Mutating a nanobody against an HD domain-containing protein

The target was an HD domain-containing protein from a marine sediment metagenome, possibly a single domain of it: MKKNVKELENLIKKVKEYNPNVDHQIITKAFNLAREKHDGQLRESGDPFISHPLGVANIVADLKLDTTSIVCSILHDIIEDTDISLSYVEKEFGKIAAIIVDGLTKINKISFETVEEEQAENLRKMMIAMSEDIRIILIKLSDRLHNMRTLSALSLERQKIKAKETIDIFIPLAHRLGISQVQRELEEKSRKMLLR

The starting binder was a nanobody: QVQLVESGGGLVQSGDSLRLSCTASGRTFSIDTMGWYRQAPGKRRELVADITTGGRTNYADSVKGRFTISRDNTKDTVYLQMNSLKPEDTAVYYCNAANRHNGLAYWGKGTQVTVSS

Predicted structure:
Amino acid sequence: MKKNVKELENLIKKVKEYNPNVDHQIITKAFNLAREKHDGQLRESGDPFISHPLGVANIVADLKLDTTSIVCSILHDIIEDTDISLSYVEKEFGKIAAIIVDGLTKINKISFETVEEEQAENLRKMMIAMSEDIRIILIKLSDRLHNMRTLSALSLERQKIKAKETIDIFIPLAHRLGISQVQRELEEKSRKMLLR
Amino acid sequence: QVQLVESGGGLVQSGDSLRLSCTASGRTFSIDTMGWYRQAPGKRRELVADITTGGRTNYADSVKGRFTISRDNTKDTVYLQMNSLKPEDTAVYYCNAANRHNGLAYWGKGTQVTVSS
């Protein structure tokens, strides 16, 4: 796992550029837990799954978000995809991190592969889930961007479904939040996929 | 948190049919796409067919018209009907499922399909 350790070091260096006082030990703790618990898991590409939480954390760092956001981005799938409980996250990373990870897990239960008439209800459910902390939706947008960057491993039909979800749900949210960098890249990748 | 169990492989003659099945268990609500990959000795694993929860299908060019994928969402089970089998279809066939949100891949242990001439 030497490649992933170097990727963590690069992440911490990036965070230190805008947050010189970053608690790099809590970030390392989150990474070690995620690496251990996602061990043996693979993405559709065949890459080790840990590359996804690291990819999301790098996008979160590009947005210059706080240490809690970095930690939660590393842990964002840990409850869904491993045996870790929410109470364990609260014990090891604090109540705020647990609230954020819980909110991300709740958003993941909302189906976005729905007909047009259900889209308003799904948006409402997402707004409710993120009401606990704004960092929930910021991390979710970063998660969506990483997924759009790594679409090529999916079948063409699946790529089109993801692109449509991004256009209908996530781009409007990025626009409302004023996150122009994320919005523009989501638009570019979605347009490219749907023109195919 | 998702386990995939394949069945239906075996040894058959050229021109025969086989039907593979794969059942998912565990946290199956997170599953989006299910399908089949195959790997012949010395070759890379390649997609054979997949199917979304909504029933949209995708096939490798080499199997179009011969193989049919279907899915029973109430049983979290995917089926691959393989007709007009050829020796080049010989491979280990792996069931695959994808997490709907993050691309986490789940894989079965594989089932051997051998097509003799």

The site was largely helical. On the target, a loop from Gln41 to Glu44 was joined by Phe49, an acidic group of Asp77, Glu80 and Asp81, and a stretch mixing hydrophobic Leu151, Leu154 and Ile161 with basic Arg158 and Lys162. Another loop contributed Phe112 and Glu113.

All structures and binding effects described here were computed, and none was measured. Residues are numbered sequentially along each chain, without an antibody numbering scheme. Each candidate was made from, and compared with, the best design so far, called the template.

The first candidate carried A105V in CDR3. Binder Ala105 shared a backbone hydrogen bond with target Leu42 and rested against Arg43 and Glu44. With A105V, the binder was predicted to rank alongside the template, which stayed unchanged. Valine kept these contacts and added packing against Leu42, apparently to little effect.

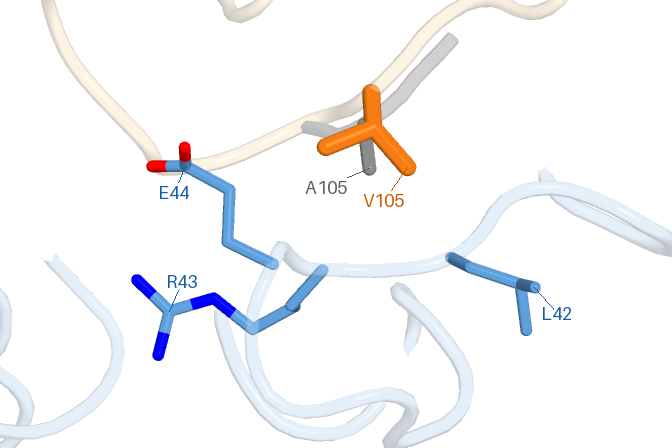
A105V beside target Leu42, Arg43 and Glu44, with the old side chain gray, the new one orange and target residues blue. These views use one predicted model apiece and draw its polar contacts as dashes; some don't hold up in repeat predictions, and the text doesn't count them.

G103E gave a side chain to a CDR3 glycine whose backbone bonded to that of target Glu44. Predicted affinity stayed level, and the mutation was not kept. The glutamate preserved the bond, touched target Arg43, Glu44 and Leu154, and formed a salt bridge with Arg43. The cost of stripping water from its charge may have cancelled the gain.

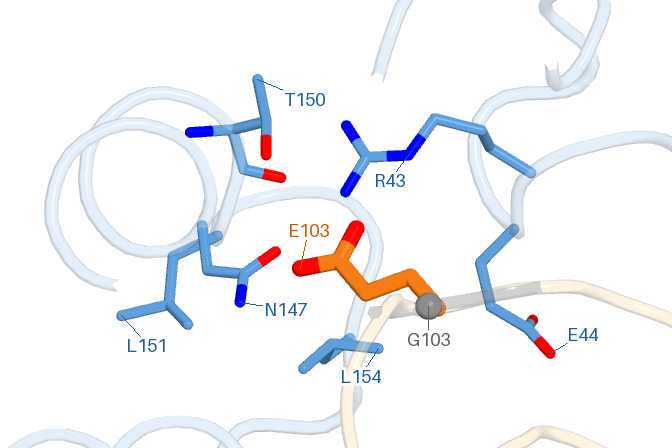
G103E among target Arg43, Glu44 and Leu154.

N99R replaced a CDR3 asparagine that hydrogen-bonded to target Glu80 and Asp81. With this mutation, the complex was expected to be more stable, and the candidate became the template. Arg99 made a salt bridge with target Asp81, while binder His101 traded a hydrogen bond to the target's Asn108 backbone for one to Glu80. A positive charge probably suited this acidic patch better than a neutral amide.

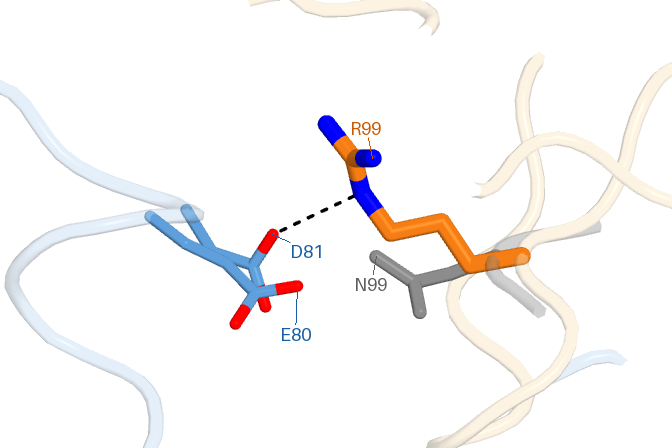
N99R with target Glu80 and Asp81.

R100E reversed the charge of the next CDR3 residue, whose backbone bonded to target Lys162. The modelled hold on the target was neither firmer nor looser, so Arg100 stayed. Glu100 kept the bond and gained salt bridges with target Arg158 and Lys162. Binder Asp32 no longer sat near the like charge of target Glu113, but binder Thr33 lost a hydrogen bond to Arg158. Gains and losses may have balanced.

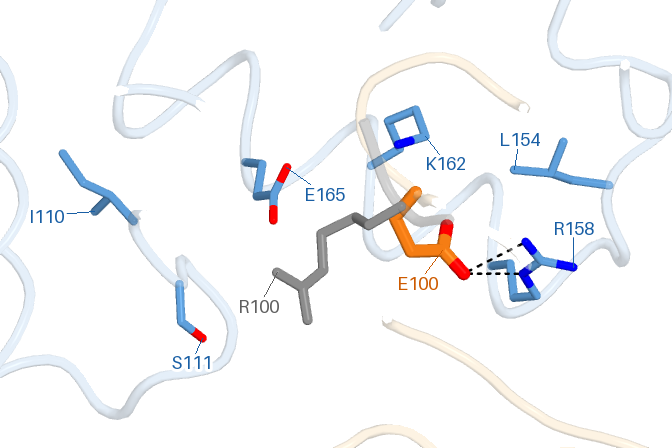
R100E near target Arg158, Lys162 and Glu165.

N102E altered a CDR3 asparagine that lay against target Phe49 and Asp77, hydrogen-bonded to Asp77 and Asp81, and bonded through its backbone to Arg43. Predicted recognition of the target was far poorer, and the candidate was dropped. No reliable pose emerged, but glutamate plausibly removed a hydrogen bond donor and brought negative charge up to the aspartates.

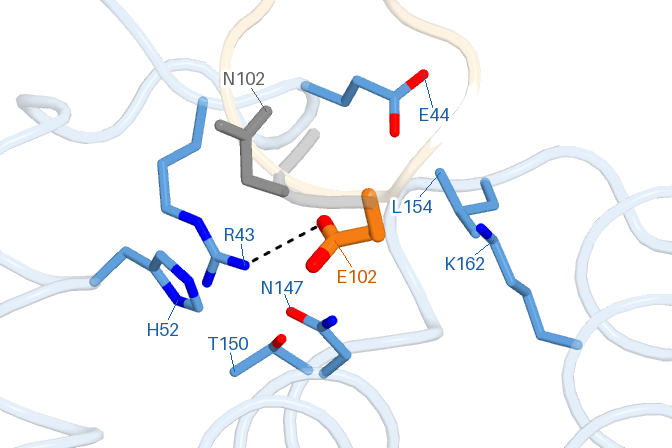
N102E with target Arg43, His52 and Asn147.

S30R changed a CDR1 serine that only grazed target Glu80 and Asn108. As far as predicted binding went, it was detrimental, and serine was retained. Arg30 formed a salt bridge with target Glu80, as did binder Arg100 with Glu113. However, Arg30 approached the target's positive Lys109, binder Phe29 lost its packing against Glu80 and Lys109, and binder Gln1 lost a bond to target Thr82. These disturbances seemingly outweighed the new bridges.

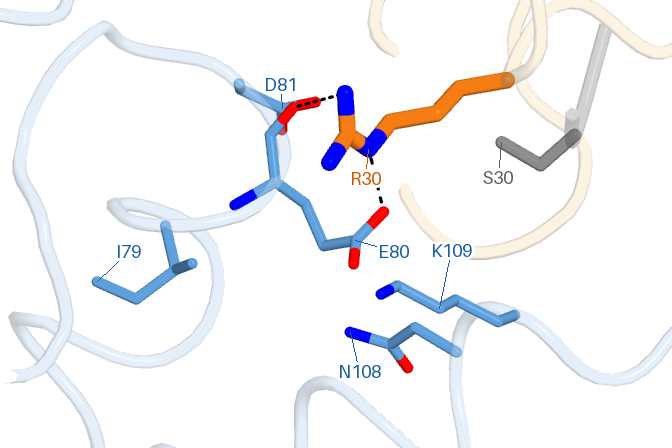
S30R beside target Glu80, Asn108 and Lys109.

N102T put threonine in place of the asparagine bonded to target Asp77 and Asp81. This binder was predicted to rank far below the template and was discarded. Again it could not be placed with confidence. Since threonine is neutral, charge alone could not explain both results at this position. The reach and bonding geometry of the amide probably mattered.

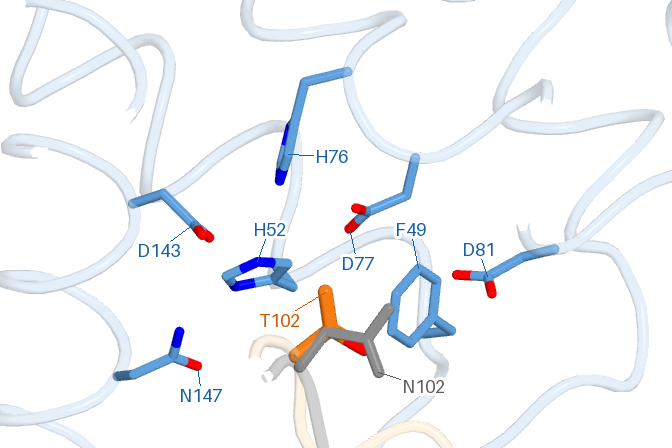
N102T among target Phe49, His52, Asp77 and Asp81.

A98L/R100W/G103F changed three CDR3 residues together. Binder Ala98 had touched target Glu44, while the backbones of Arg100 and Gly103 bonded to target Lys162 and Glu44, respectively. Computed affinity rose, and all three mutations entered the template.

Both backbone bonds survived. Leu98 reached target Glu44, Leu154 and Arg158. Trp100 lay against target Arg158, Ile161, Lys162 and Glu165, hydrogen-bonding to the last, and Phe103 nestled among target Arg43, Asn147, Leu151, Leu154 and Lys162. Binder Asp50 gained a salt bridge with Arg158, while binder Arg56 lost contact with Ile161. Covering hydrophobic surface, including the carbon stems of charged residues, probably helped, though no single mutation could be credited.

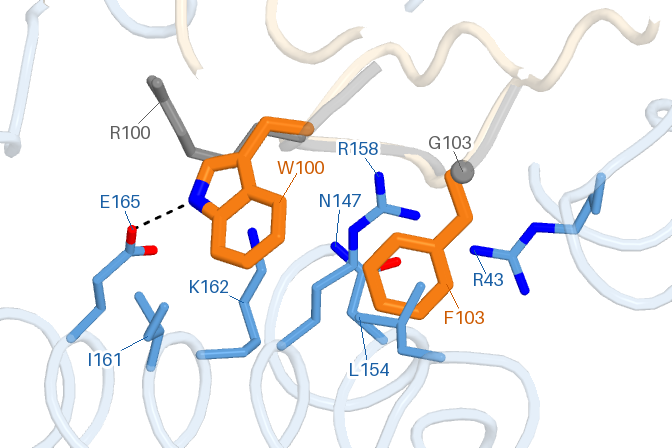
R100W/G103F with target Arg43, Leu154, Arg158, Ile161, Lys162 and Glu165.

S30D made an acid of the CDR1 serine, which now lightly brushed target Glu80 and Asp81. The complex was expected to be less stable, and the template stood. Asp30 sat near the like charge of Glu80, and binder Arg99 lost a salt bridge it had with that residue. Since both charges had fared worse here, a small neutral residue perhaps disturbed its neighbours least.

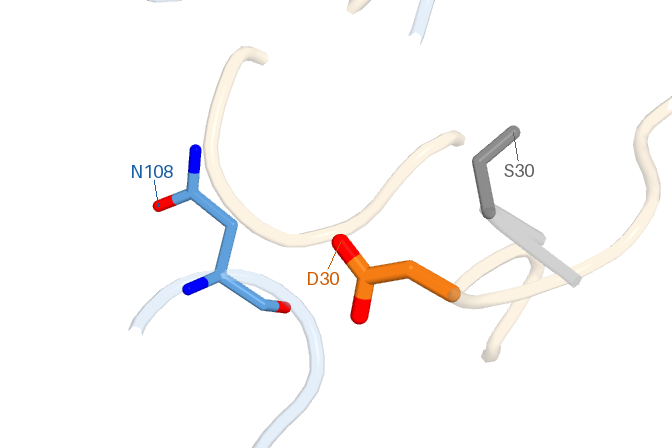
S30D near target Asn108, with the old binder laid onto the new pose.

L104F enlarged a CDR3 leucine that fitted against target Gln41, Phe49 and Asp81. Judged against the template, the predicted hold was far looser, so leucine stayed. Phe104 touched target Gln41, Leu42 and Phe49 but no longer Asp81. The rigid ring may have fitted badly, although this modest change in contacts hardly explained so large a loss.

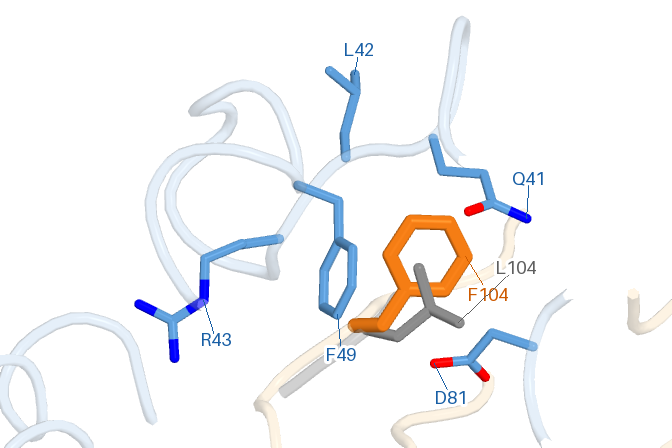
L104F among target Gln41, Leu42, Phe49 and Asp81.

Y59F removed the hydroxyl from a CDR2 tyrosine that had no lasting contact with the target. Modelled recognition was intact, and the template was unchanged. Phenylalanine likewise made no consistent contact, which probably explained the indifference.

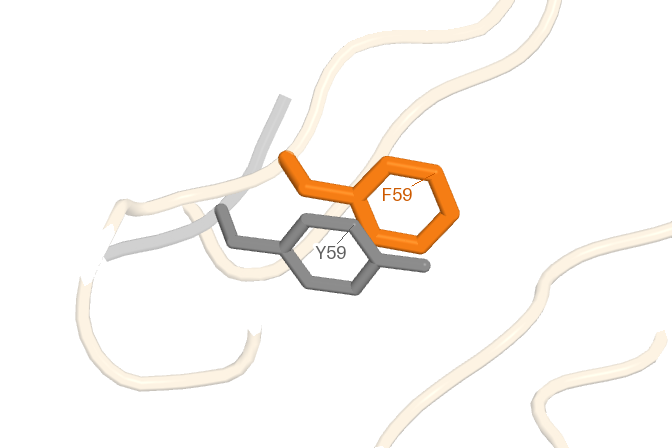
Y59F, with no target residue close enough to be drawn.

T52I replaced a CDR2 threonine hydrogen-bonded to target Glu113. For predicted binding the mutation was neutral, and it was not adopted. Isoleucine lost the bond and scarcely reached Glu113, suggesting that the bond had contributed little.

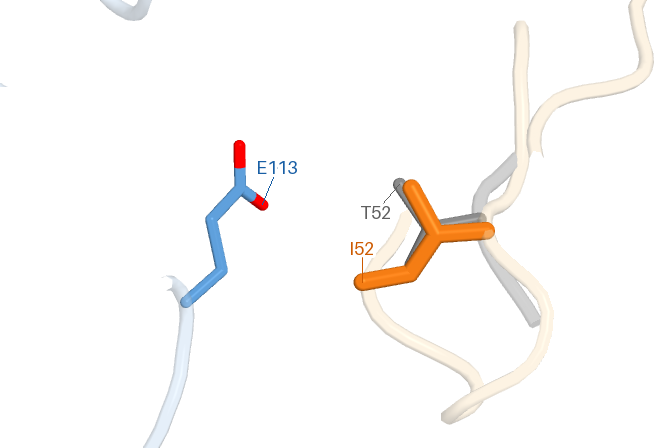
T52I beside target Glu113.

N102Y/F103D/L104F rewrote consecutive CDR3 residues. Asn102 had bonded to target Asp77 and Asp81, Phe103 had covered the target around Leu151 and Leu154, and Leu104 had met Gln41, Phe49 and Asp81. The binder was predicted to rank far below the template and was set aside. There was no trustworthy pose from which to assign blame, though L104F and other replacements of Asn102 had each been costly alone.

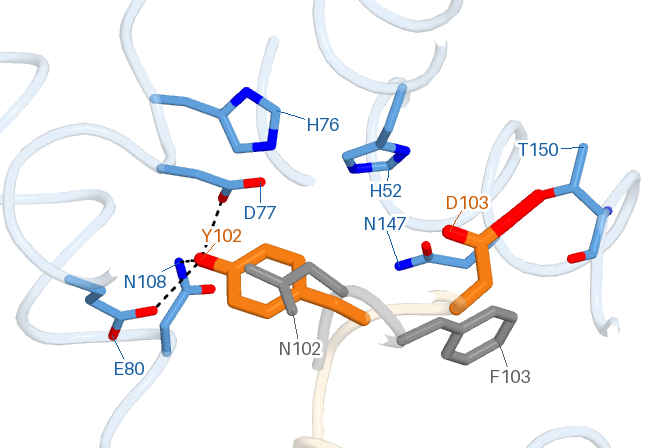
N102Y/F103D with target His52, Asp77, Glu80 and Asn147.

G54S/F103K/A105V combined changes to CDR2 Gly54, which just skimmed target Glu113, to the broadly packed Phe103, and to Ala105, beside target Leu42 and Glu44. Predicted affinity stayed level, and none was carried forward. Ser54 made no stable contact, and Val105 behaved like alanine. Lys103 kept the backbone bond to target Glu44, touched Glu44 and Leu154 and hydrogen-bonded to Thr150, but lay near positive Arg43.

Elsewhere in the binder, Asp50 lost its salt bridge and Leu98 some packing, while Gln1 and Arg27 gained contacts with target Glu80 and Ile79, with Arg27 also nearing the like charge of Lys109. Phenylalanine at 103 thus seemed replaceable, at least in this combination.

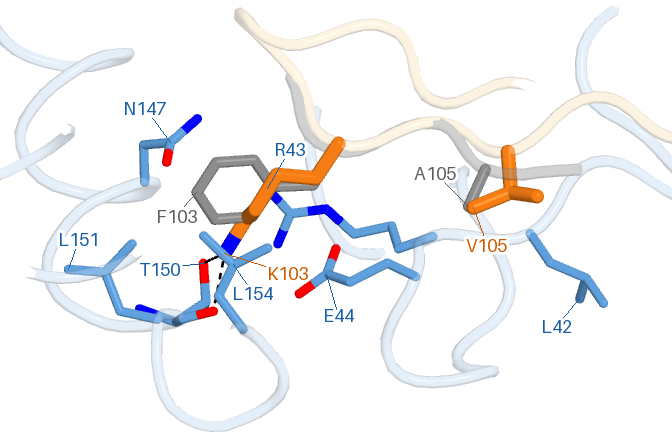
F103K/A105V with target Leu42, Arg43, Glu44, Thr150 and Leu154.

T33I changed a CDR1 threonine that by now made only glancing contact with target Arg158. With this mutation, the complex was expected to be more stable, and the candidate became the template. Ile33 packed against Arg158, probably because its larger nonpolar side chain could cover the arginine's carbon stem.

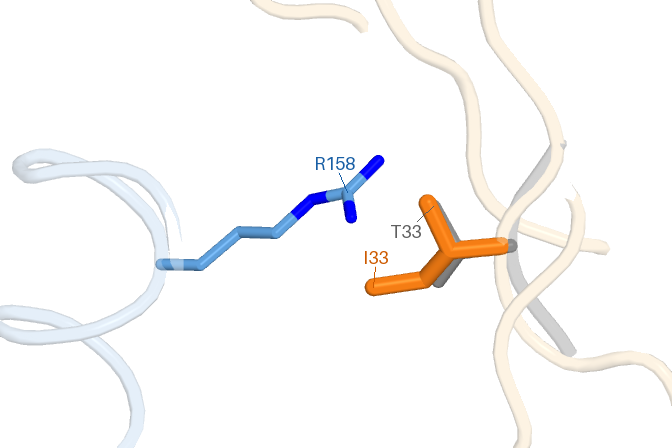
T33I beside target Arg158.

N58A shortened a CDR2 asparagine that leaned on target Glu157. The computed hold was neither firmer nor looser, and asparagine remained. Alanine still touched Glu157, so the amide appeared dispensable.

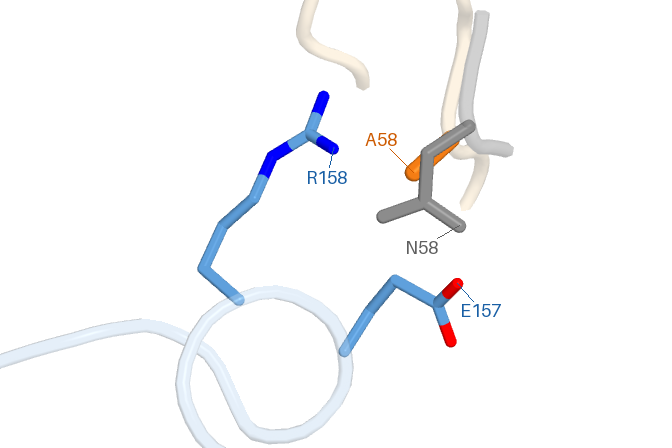
N58A near target Glu157 and Arg158.

The best design overall carried T33I/A98L/N99R/R100W/G103F. It was predicted to rank far above the start, with a confidently modelled interface: QVQLVESGGGLVQSGDSLRLSCTASGRTFSIDIMGWYRQAPGKRRELVADITTGGRTNYADSVKGRFTISRDNTKDTVYLQMNSLKPEDTAVYYCNALRWHNFLAYWGKGTQVTVSS

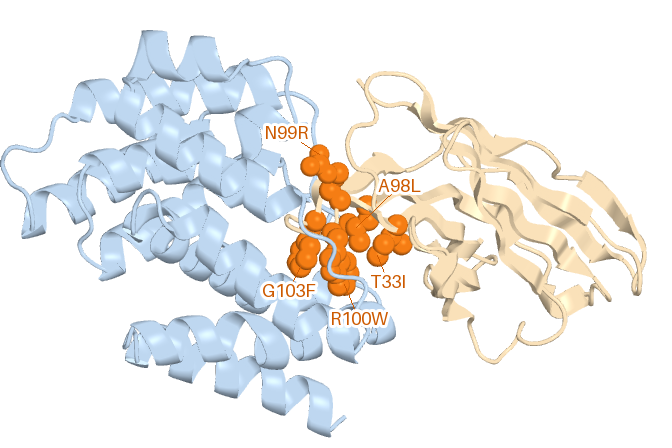
The final complex, with the target pale blue, the binder pale orange and side chains that differ from the start as orange spheres.

Taken together, the predictions favored an interface carried by CDR3, with the backbone at binder positions 102, 103 and 105 bonded to the target's Leu42 to Glu44 segment. They favored arginine at 99 facing target Glu80 and Asp81, asparagine at 102 bonding to Asp77 and Asp81, and leucine at 104 against Phe49. Toward the target's Leu151 to Glu165 stretch they preferred nonpolar bulk, supplied by binder Ile33 and, as a group, Leu98, Trp100 and Phe103.

The same predictions argued against replacing binder Asn102, putting phenylalanine at 104, or placing either charge at 30. They tolerated the mutations tried at 52, 54, 58, 59 and 105, and several side chains at 103. An added salt bridge was no guarantee of better predicted binding, especially when neighbouring contacts were lost along with it.